# Mutating a minibinder against a putative zinc ribbon protein

The target is a putative zinc ribbon domain-containing protein from the Patescibacteria group.

Target sequence: MEEKPRCQSCGMPLGIGFYGTDADGRASEEYCKLCFENGRFREPNLTLEEMIGRSIANMVDDLYMRQEEAEHLATTVIPKLKRWVGTPQIK

Starting minibinder: PSEEEIEREREQIRLVARRIVEKIRDGGDYNKALFLFLQYIALLGEDADSDDVAEKFYELVEKHKGDWEKLEEELENFMFEVWEKAAESQ

A model of the two together, with the target as the first chain:
Amino acid sequence: MEEKPRCQSCGMPLGIGFYGTDADGRASEEYCKLCFENGRFREPNLTLEEMIGRSIANMVDDLYMRQEEAEHLATTVIPKLKRWVGTPQIK
Amino acid sequence: PSEEEIEREREQIRLVARRIVEKIRDGGDYNKALFLFLQYIALLGEDADSDDVAEKFYELVEKHKGDWEKLEEELENFMFEVWEKAAESQ
Repeated sequence: MEEKPRCQSCGMPLGIGFYGTDADGRASEEYCKLCFENGRFREPNLTLEEMIGRSIANMVDDLYMRQEEAEHLATTVIPKLKRWVGTPQIK
Repeated sequence: PSEEEIEREREQIRLVARRIVEKIRDGGDYNKALFLFLQYIALLGEDADSDDVAEKFYELVEKHKGDWEKLEEELENFMFEVWEKAAESQ
């Protein structure tokens, strides 16, 4: 069973040129370059709710996804990612 | 898939391809354009390797540098092929 690698902060698929970097400068296997650089999150104080809201807006505004579909995907995927596991989802 | 489903998906793909090109043309934001491309390919359902998808993106951008209409067309073609293949698997 193959799972596509996804950024464990924002949920986007990982690909060449889009991996973040660990503290030793090697490509991160878990986080994309928009979220993670030099072994640190670029926005360490970003909340789960903020990440979810941003993801929804991106899918609706840039991918022309229906709002309800975007909300369903973001709320089912993002809280399960490594960065956010164990964070209470406040509605 | 029905003819109606095909036409609906073609229109969606056209809009997304245009948006991807706009991120490059209007703002020089190749990272955001790649982000949108990777994300949308994954949403189309599919089984394309993300590294192969990223390489395709860079190939098309370099091949059609400065020809935004041609880049948009080629992105549309690739994304439709991905959708078609995923639809055949269902």

Nothing here was measured in a lab: the structures and the effect of every change are computed predictions.

## 1. Asn31Asp + Lys32Trp

Asn31Asp + Lys32Trp, in the binder's second helix, is predicted to bind about as tightly as the starting design. Asp31 turns a hydrogen bond with target Lys33 into a salt bridge. Next door, Trp32 gives up the lysine's salt bridge to target Asp62 and rests against target Leu34 and Asn58. The gain and loss of charge pairing may cancel out. Neither mutation is kept.

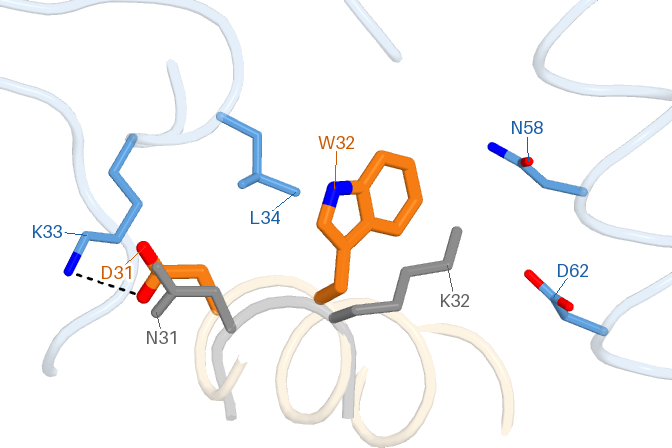
Asn31Asp + Lys32Trp, with old side chains in gray, new ones in orange, and target Lys33, Leu34, Asn58 and Asp62 in blue. These views use one predicted model apiece and draw its polar contacts as dashes; the text counts only contacts that most of the models share.

## 2. Ala42Met + Glu55Val

Predicted binding is essentially unchanged by Ala42Met + Glu55Val. In helix 2, methionine reaches target Arg6 and Pro13, which alanine only grazes. In helix 3, the shorter valine loses most of glutamate's contact with target Ile16. Packing seems to be traded from one spot to another, and the starting design stays.

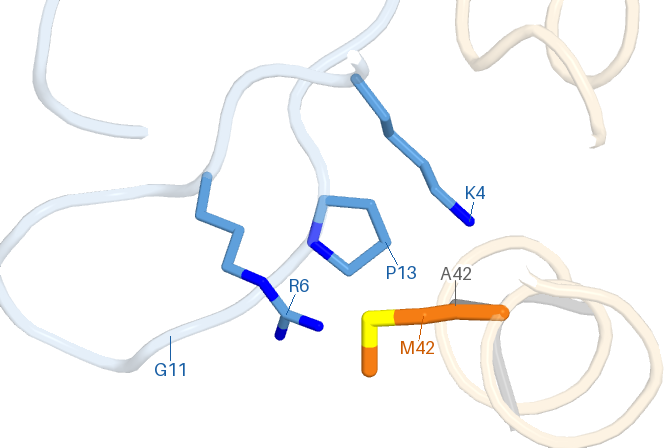
Ala42Met beside target Lys4, Arg6, Gly11 and Pro13.

## 3. Phe35Leu + Leu36Phe

Swapping two helix 2 neighbors with Phe35Leu + Leu36Phe gives a mutant predicted to bind much more weakly. Both positions keep their target partners: Met12, Phe18 and Leu34 for position 35, and Asp62 and Leu63 for position 36. Elsewhere, binder Lys32 loses its salt bridge to target Asp62, and binder Asp51 its hydrogen bond to target Tyr19. The new side chains are still hydrophobic, but their shapes may seat the binder differently. The swap is discarded.

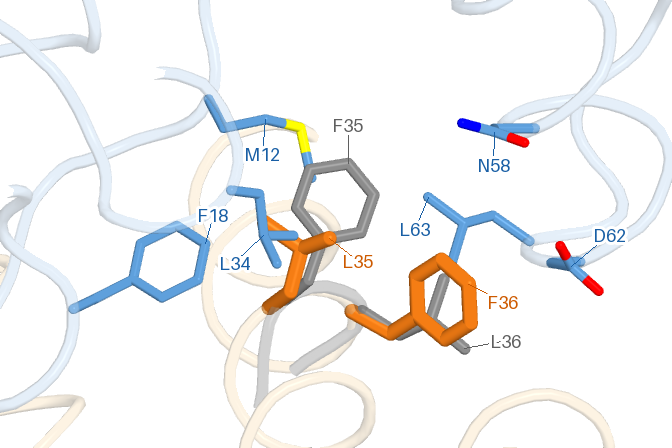
Phe35Leu + Leu36Phe among target Met12, Phe18, Leu34, Asp62 and Leu63.

## 4. Ala42Gln + Asp51Tyr

With Ala42Gln + Asp51Tyr, the design is predicted to bind more weakly, so both are dropped. Gln42 gains contact with target Pro13. In helix 3, Asp51 hydrogen-bonds to target Tyr19 and the backbone of target Ile16, whereas tyrosine merely leans on Ile16. Losing a compact hydrogen-bond acceptor is a plausible cause, though the two mutations are not tested separately.

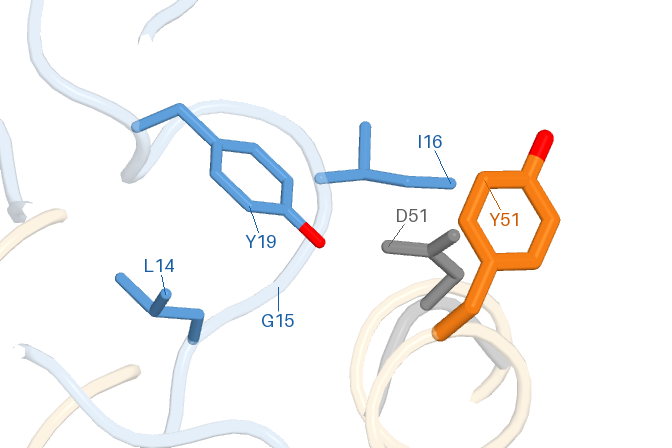
Asp51Tyr with target Leu14, Gly15, Ile16 and Tyr19.

## 5. Lys23Arg + Ala54Arg

Lys23Arg + Ala54Arg makes no clear difference to predicted binding. Arg23, in helix 1, preserves the salt bridge to target Asp62. Arg54, in helix 3, keeps alanine's contacts with target Gly15 and Ile16 and adds hydrogen bonds to the target backbone at Pro13 and Leu14. Losses along helix 2, including binder Phe35 against target Phe18, may offset them. The pair is not retained.

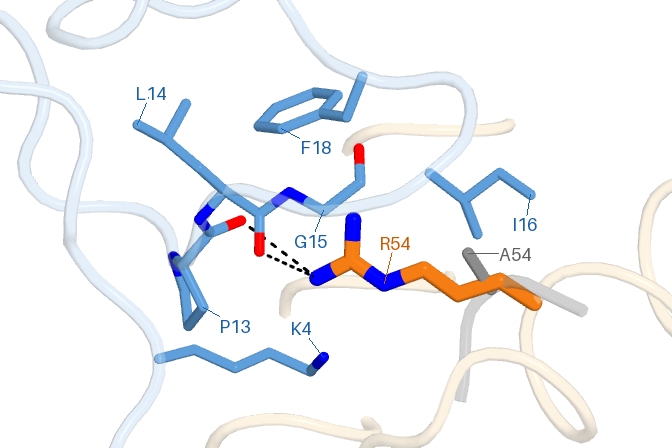
Ala54Arg next to target Pro13, Leu14, Gly15 and Ile16.

## 6. Phe35Met + Leu36Ile

The Phe35Met + Leu36Ile mutant is predicted to bind more tightly and becomes the best design so far. Met35 stays against target Met12 and Phe18 but leaves target Leu34, while Ile36 keeps target Asp62 and leaves target Leu63. Binder Lys23 also loses its salt bridge, and binder Glu46 its backbone hydrogen bond to target Lys4. These losses do not explain the gain. Perhaps flexible, unbranched methionine fits this hydrophobic patch more comfortably, but Ile36 could matter as much.

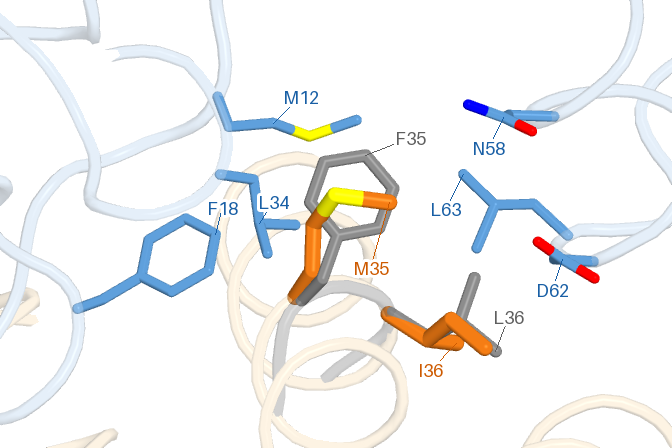
Phe35Met + Leu36Ile among target Met12, Phe18, Leu34, Asp62 and Leu63.

## 7. Asn31Asp + Tyr58Phe

Adding Asn31Asp + Tyr58Phe yields a design predicted to bind more tightly, and both mutations carry forward. Asp31 again replaces a hydrogen bond to target Lys33 with a salt bridge. Without tyrosine's hydroxyl, Phe58 in helix 3 settles onto target Gly17, where the lack of a side chain lets a ring approach. Binder Leu34 now touches that glycine too. Asp31 brings no net gain in mutant 1, so the credit here belongs to the pair.

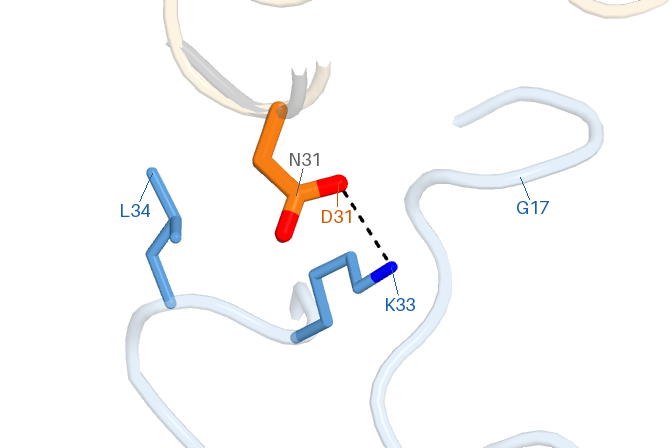
Asn31Asp near target Gly17, Lys33 and Leu34.

## 8. Tyr40His + Asp51Leu

Tyr40His + Asp51Leu is predicted to bind much more weakly than the best design so far and is set aside. His40, in helix 2, still touches target Leu63, though with a smaller, more polar ring. Leu51 stays against target Ile16, but its side chain cannot hydrogen-bond to that residue's backbone or to target Tyr19. Together with mutant 4, this suggests that packing alone is not enough at position 51.

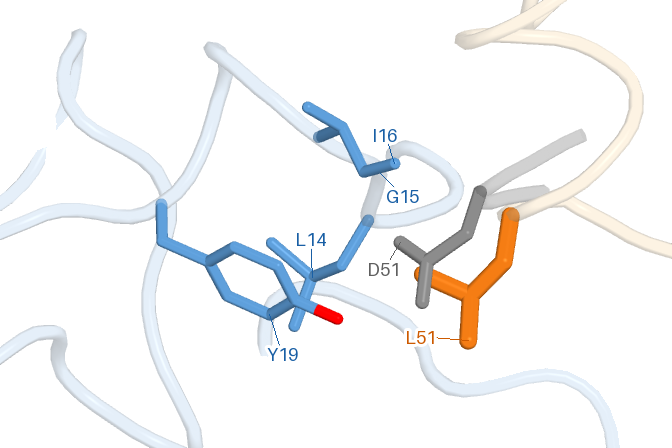
Asp51Leu with target Leu14, Gly15, Ile16 and Tyr19.

## 9. Ile36Arg + Leu38Ile

The helix 2 mutant Ile36Arg + Leu38Ile is predicted to bind more weakly. Arg36 adds a hydrogen bond to target Asn58 and a salt bridge to target Asp62, but binder Lys32 loses its own bridge to that aspartate. Ile38 keeps target Pro13 while trading target Phe18 for Met12. Crowded positive charges or poorer coverage of the aromatic ring could be responsible. Neither mutation stays.

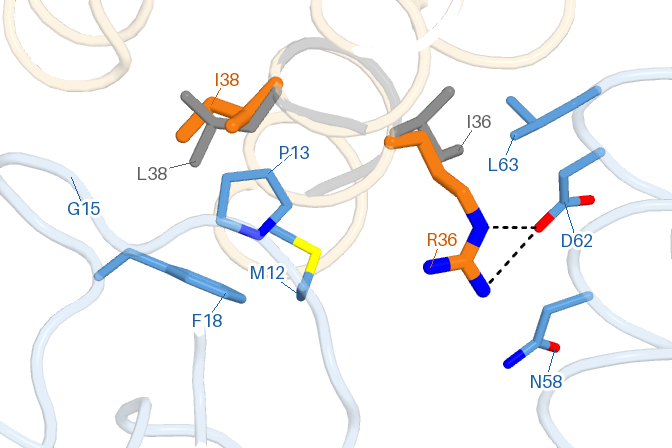
Ile36Arg + Leu38Ile facing target Met12, Pro13, Phe18, Asn58 and Asp62.

## 10. Lys32Tyr + Met35Phe

Carrying Lys32Tyr + Met35Phe, the binder is predicted to bind more weakly, and the pair is rejected. Tyr32 hydrogen-bonds to target Asn58 and Asp62 but lacks the charge for lysine's salt bridge. Phe35 adds target Leu34 and Asn58 to methionine's contacts, while binder Arg19 loses its hold on target Asp61 and Tyr64. The bulky rings may gain local contact at the expense of helix 1.

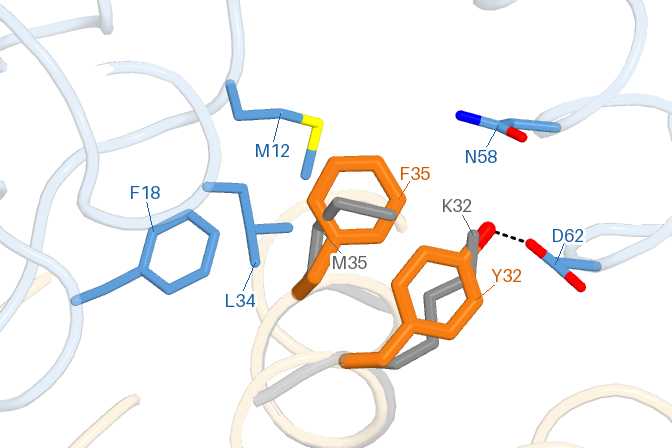
Lys32Tyr + Met35Phe with target Met12, Phe18, Leu34, Asn58 and Asp62.

## 11. Leu34Phe + Met35Leu

Leu34Phe + Met35Leu, also in helix 2, is predicted to bind far more weakly and goes no further. Binder Leu34 lies against target Gly17 and Phe18, but its replacement finds no lasting contact. Leu35 keeps methionine's partners and adds target Leu34. Meanwhile, binder Ala54 parts from target Gly15 and Ile16, and binder Asp51 from target Tyr19. Both mutants with Leu35 fall sharply, hinting that its branched shape fits poorly here.

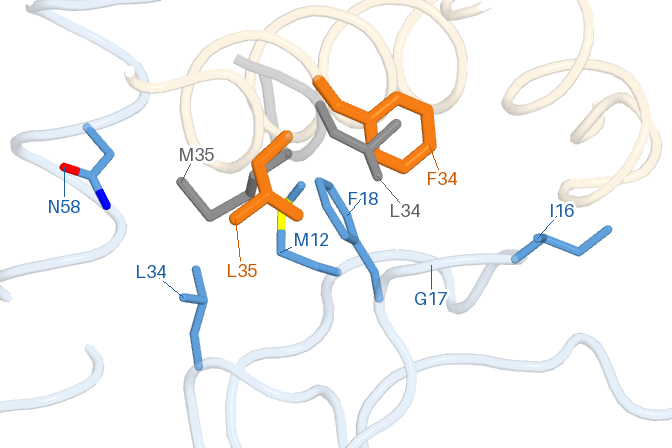
Leu34Phe + Met35Leu beside target Met12, Gly17, Phe18 and Leu34.

## 12. Leu34Phe + Glu55Asn

The combination Leu34Phe + Glu55Asn is predicted to bind more weakly. This time Phe34 retains leucine's contacts with target Gly17 and Phe18, while the shorter Asn55 hardly reaches target Ile16. Packing shifts elsewhere, with binder Leu38 leaving target Pro13 and binder Tyr40 leaving target Leu63. The ring may be awkward to accommodate at position 34, although it is never tried alone. The best design so far stands.

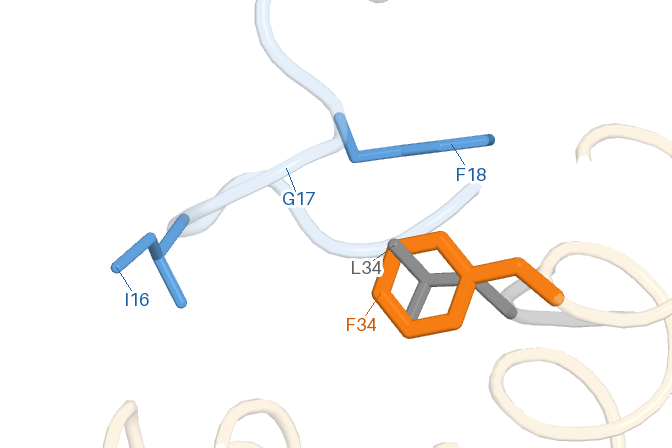
Leu34Phe near target Ile16, Gly17 and Phe18.

## 13. Gln12Met + Asp31Glu

After Gln12Met + Asp31Glu, the design is predicted to bind more weakly, so neither is adopted. In helix 1, Met12 exchanges glutamine's hydrogen bond to the backbone of target Leu63 for contact with target Tyr64. Glu31 maintains the salt bridge to target Lys33, but binder Leu34 slips off target Phe18. The missing hydrogen bond or the longer acid could account for the decline.

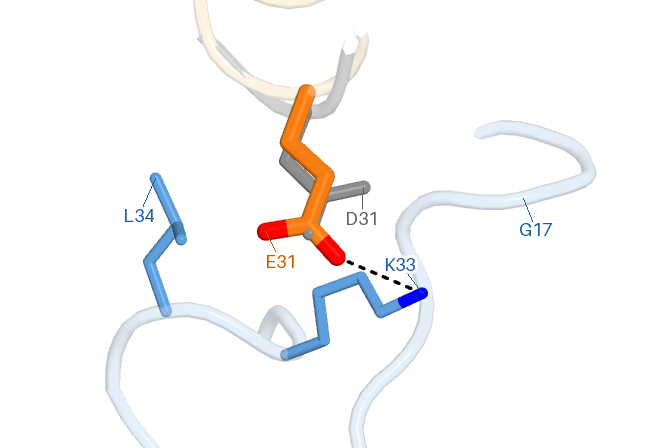
Asp31Glu near target Gly17, Lys33 and Leu34.

## 14. Leu43Phe + Glu46Pro

Leu43Phe + Glu46Pro is predicted to bind more tightly, making it the best design so far. Leu43, in helix 2, only brushes target Leu63, Met65 and Leu73, whereas phenylalanine nestles against this hydrophobic cluster. In the following loop, Glu46 has no stable partner, but the backbone of Pro46 hydrogen-bonds to target Lys4. The larger ring probably fills spare room, and proline may steady the loop. Either or both could supply the gain.

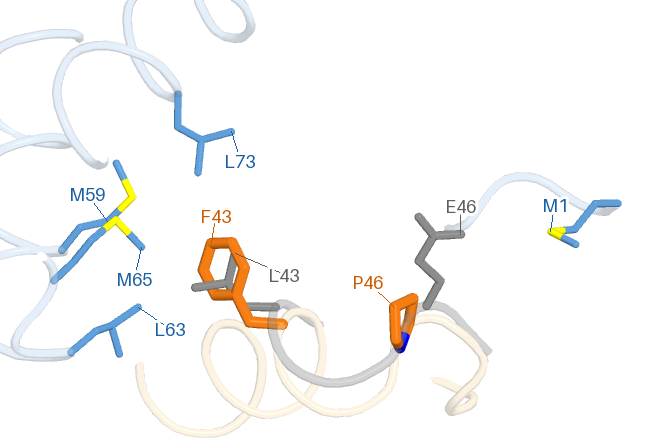
Leu43Phe + Glu46Pro with target Met59, Leu63, Met65 and Leu73.

## 15. Ala42Ser + Ser50Met

Predicted binding holds roughly steady with Ala42Ser + Ser50Met. Ser42 gains a hydrogen bond to target Arg6. In helix 3, Met50 gives up serine's hydrogen bond to the backbone of target Leu14 and rests on target Pro13 instead. The changes may balance, and neither is carried forward.

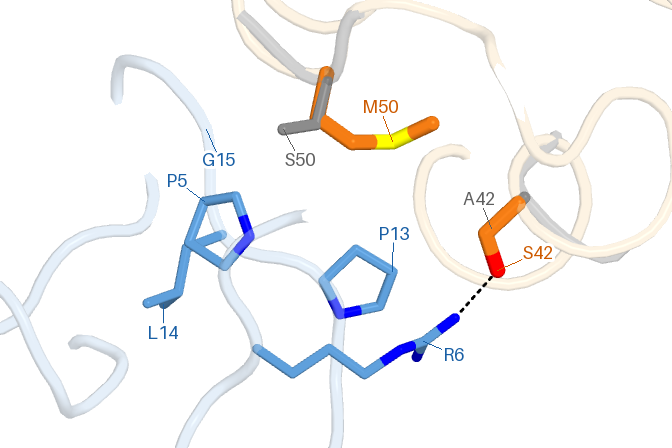
Ala42Ser + Ser50Met alongside target Arg6, Pro13 and Leu14.

## 16. Phe43His + Glu55Asp

The Phe43His + Glu55Asp mutant is predicted to bind more weakly and is dropped. Histidine keeps target Met65 but loses target Leu63 and Leu73, consistent with a site that prefers a large nonpolar ring. Asp55 keeps glutamate's charge but scarcely reaches target Ile16. Mutant 2 tolerates a similar loss at position 55, which makes His43 the likelier cause.

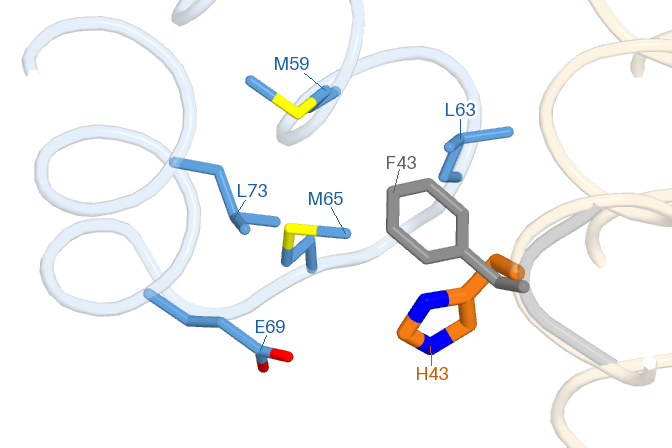
Phe43His among target Met59, Leu63, Met65, Glu69 and Leu73.

## 17. Gln12Phe + Arg19Lys

With Gln12Phe + Arg19Lys in helix 1, the design is predicted to bind more weakly. Like methionine before it, Phe12 touches target Tyr64 but forfeits the hydrogen bond to the backbone of target Leu63. Lys19 bonds to the backbone of target Asp61, yet loses arginine's salt bridge to target Asp62 and its contacts with Tyr64. Arginine's broad, flat tip may span partners that lysine cannot. Both mutations are discarded.

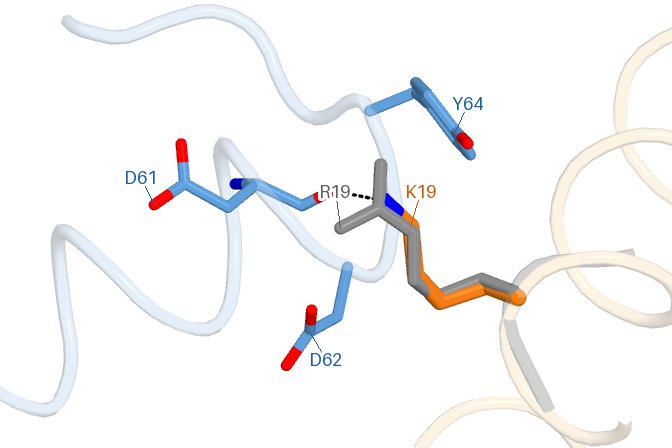
Arg19Lys beside target Asp61, Asp62 and Tyr64.

## 18. Leu34Ile + Ser50Ala

Leu34Ile + Ser50Ala is predicted to bind more weakly and is not kept. Ile34 still meets target Phe18. Ala50 lacks the hydroxyl that bonds to the backbone of target Leu14, and neighboring binder Asp51 loses its hydrogen bond to target Tyr19. Mutant 15 gives up the same serine without a clear penalty, perhaps because it gains contacts that this pair does not.

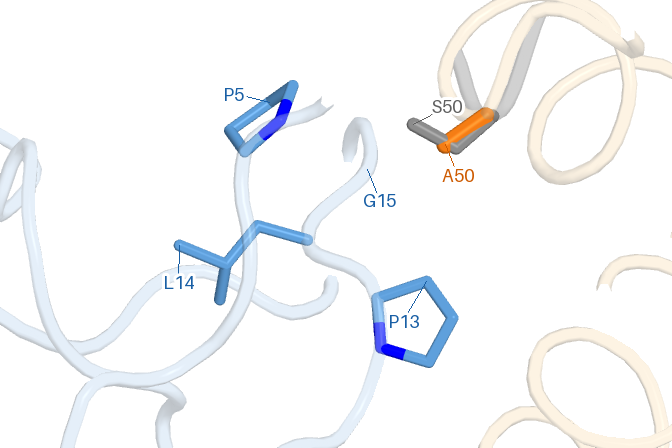
Ser50Ala with target Pro5, Pro13, Leu14 and Gly15.

## The resulting design

The best design overall is mutant 14, which combines Asn31Asp + Phe35Met + Leu36Ile + Leu43Phe + Glu46Pro + Tyr58Phe. It is predicted to bind much more tightly than the starting design, and its interface is modelled with confidence.

Final sequence: PSEEEIEREREQIRLVARRIVEKIRDGGDYDKALMIFLQYIAFLGPDADSDDVAEKFFELVEKHKGDWEKLEEELENFMFEVWEKAAESQ

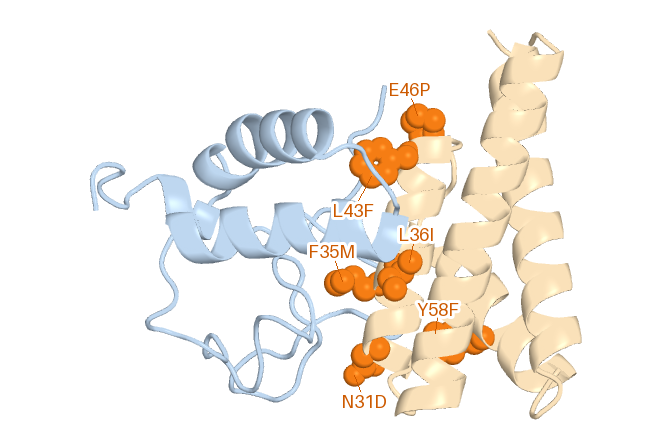
The whole final complex, with the target in pale blue, the binder in pale orange and side chains that differ from the start as orange spheres.

## What this target wants from a binder

The predictions favor a carefully shaped hydrophobic face on helix 2. Binder Leu34, Met35 and Leu38 cover the target patch formed by Met12, Pro13 and Phe18, with binder Ile36 against target Asp62. A large nonpolar ring at binder position 43 reaches target Leu63, Met65 and Leu73.

Around that face, they favor matched charges: binder Asp31 for target Lys33, and binder Arg19 and Lys32 for target Asp62. The target's backbone takes hydrogen bonds with polar side chains, namely binder Gln12, Ser50 and Asp51. The link from Asp51 to target Tyr19 looks especially valuable, since every mutant that loses it is predicted to bind more weakly. Binder Pro46 near target Lys4 and binder Phe58 over target Gly17 round out the interface.

Because the mutations come in pairs, lessons about single residues remain inferences. Still, the predictions argue against leucine at binder position 35, phenylalanine at 34, histidine at 43, and hydrophobic replacements at 12 or 51. They favor side chains that fit while leaving the surrounding hydrogen bonds and salt bridges largely in place, even over ones that touch more of the target.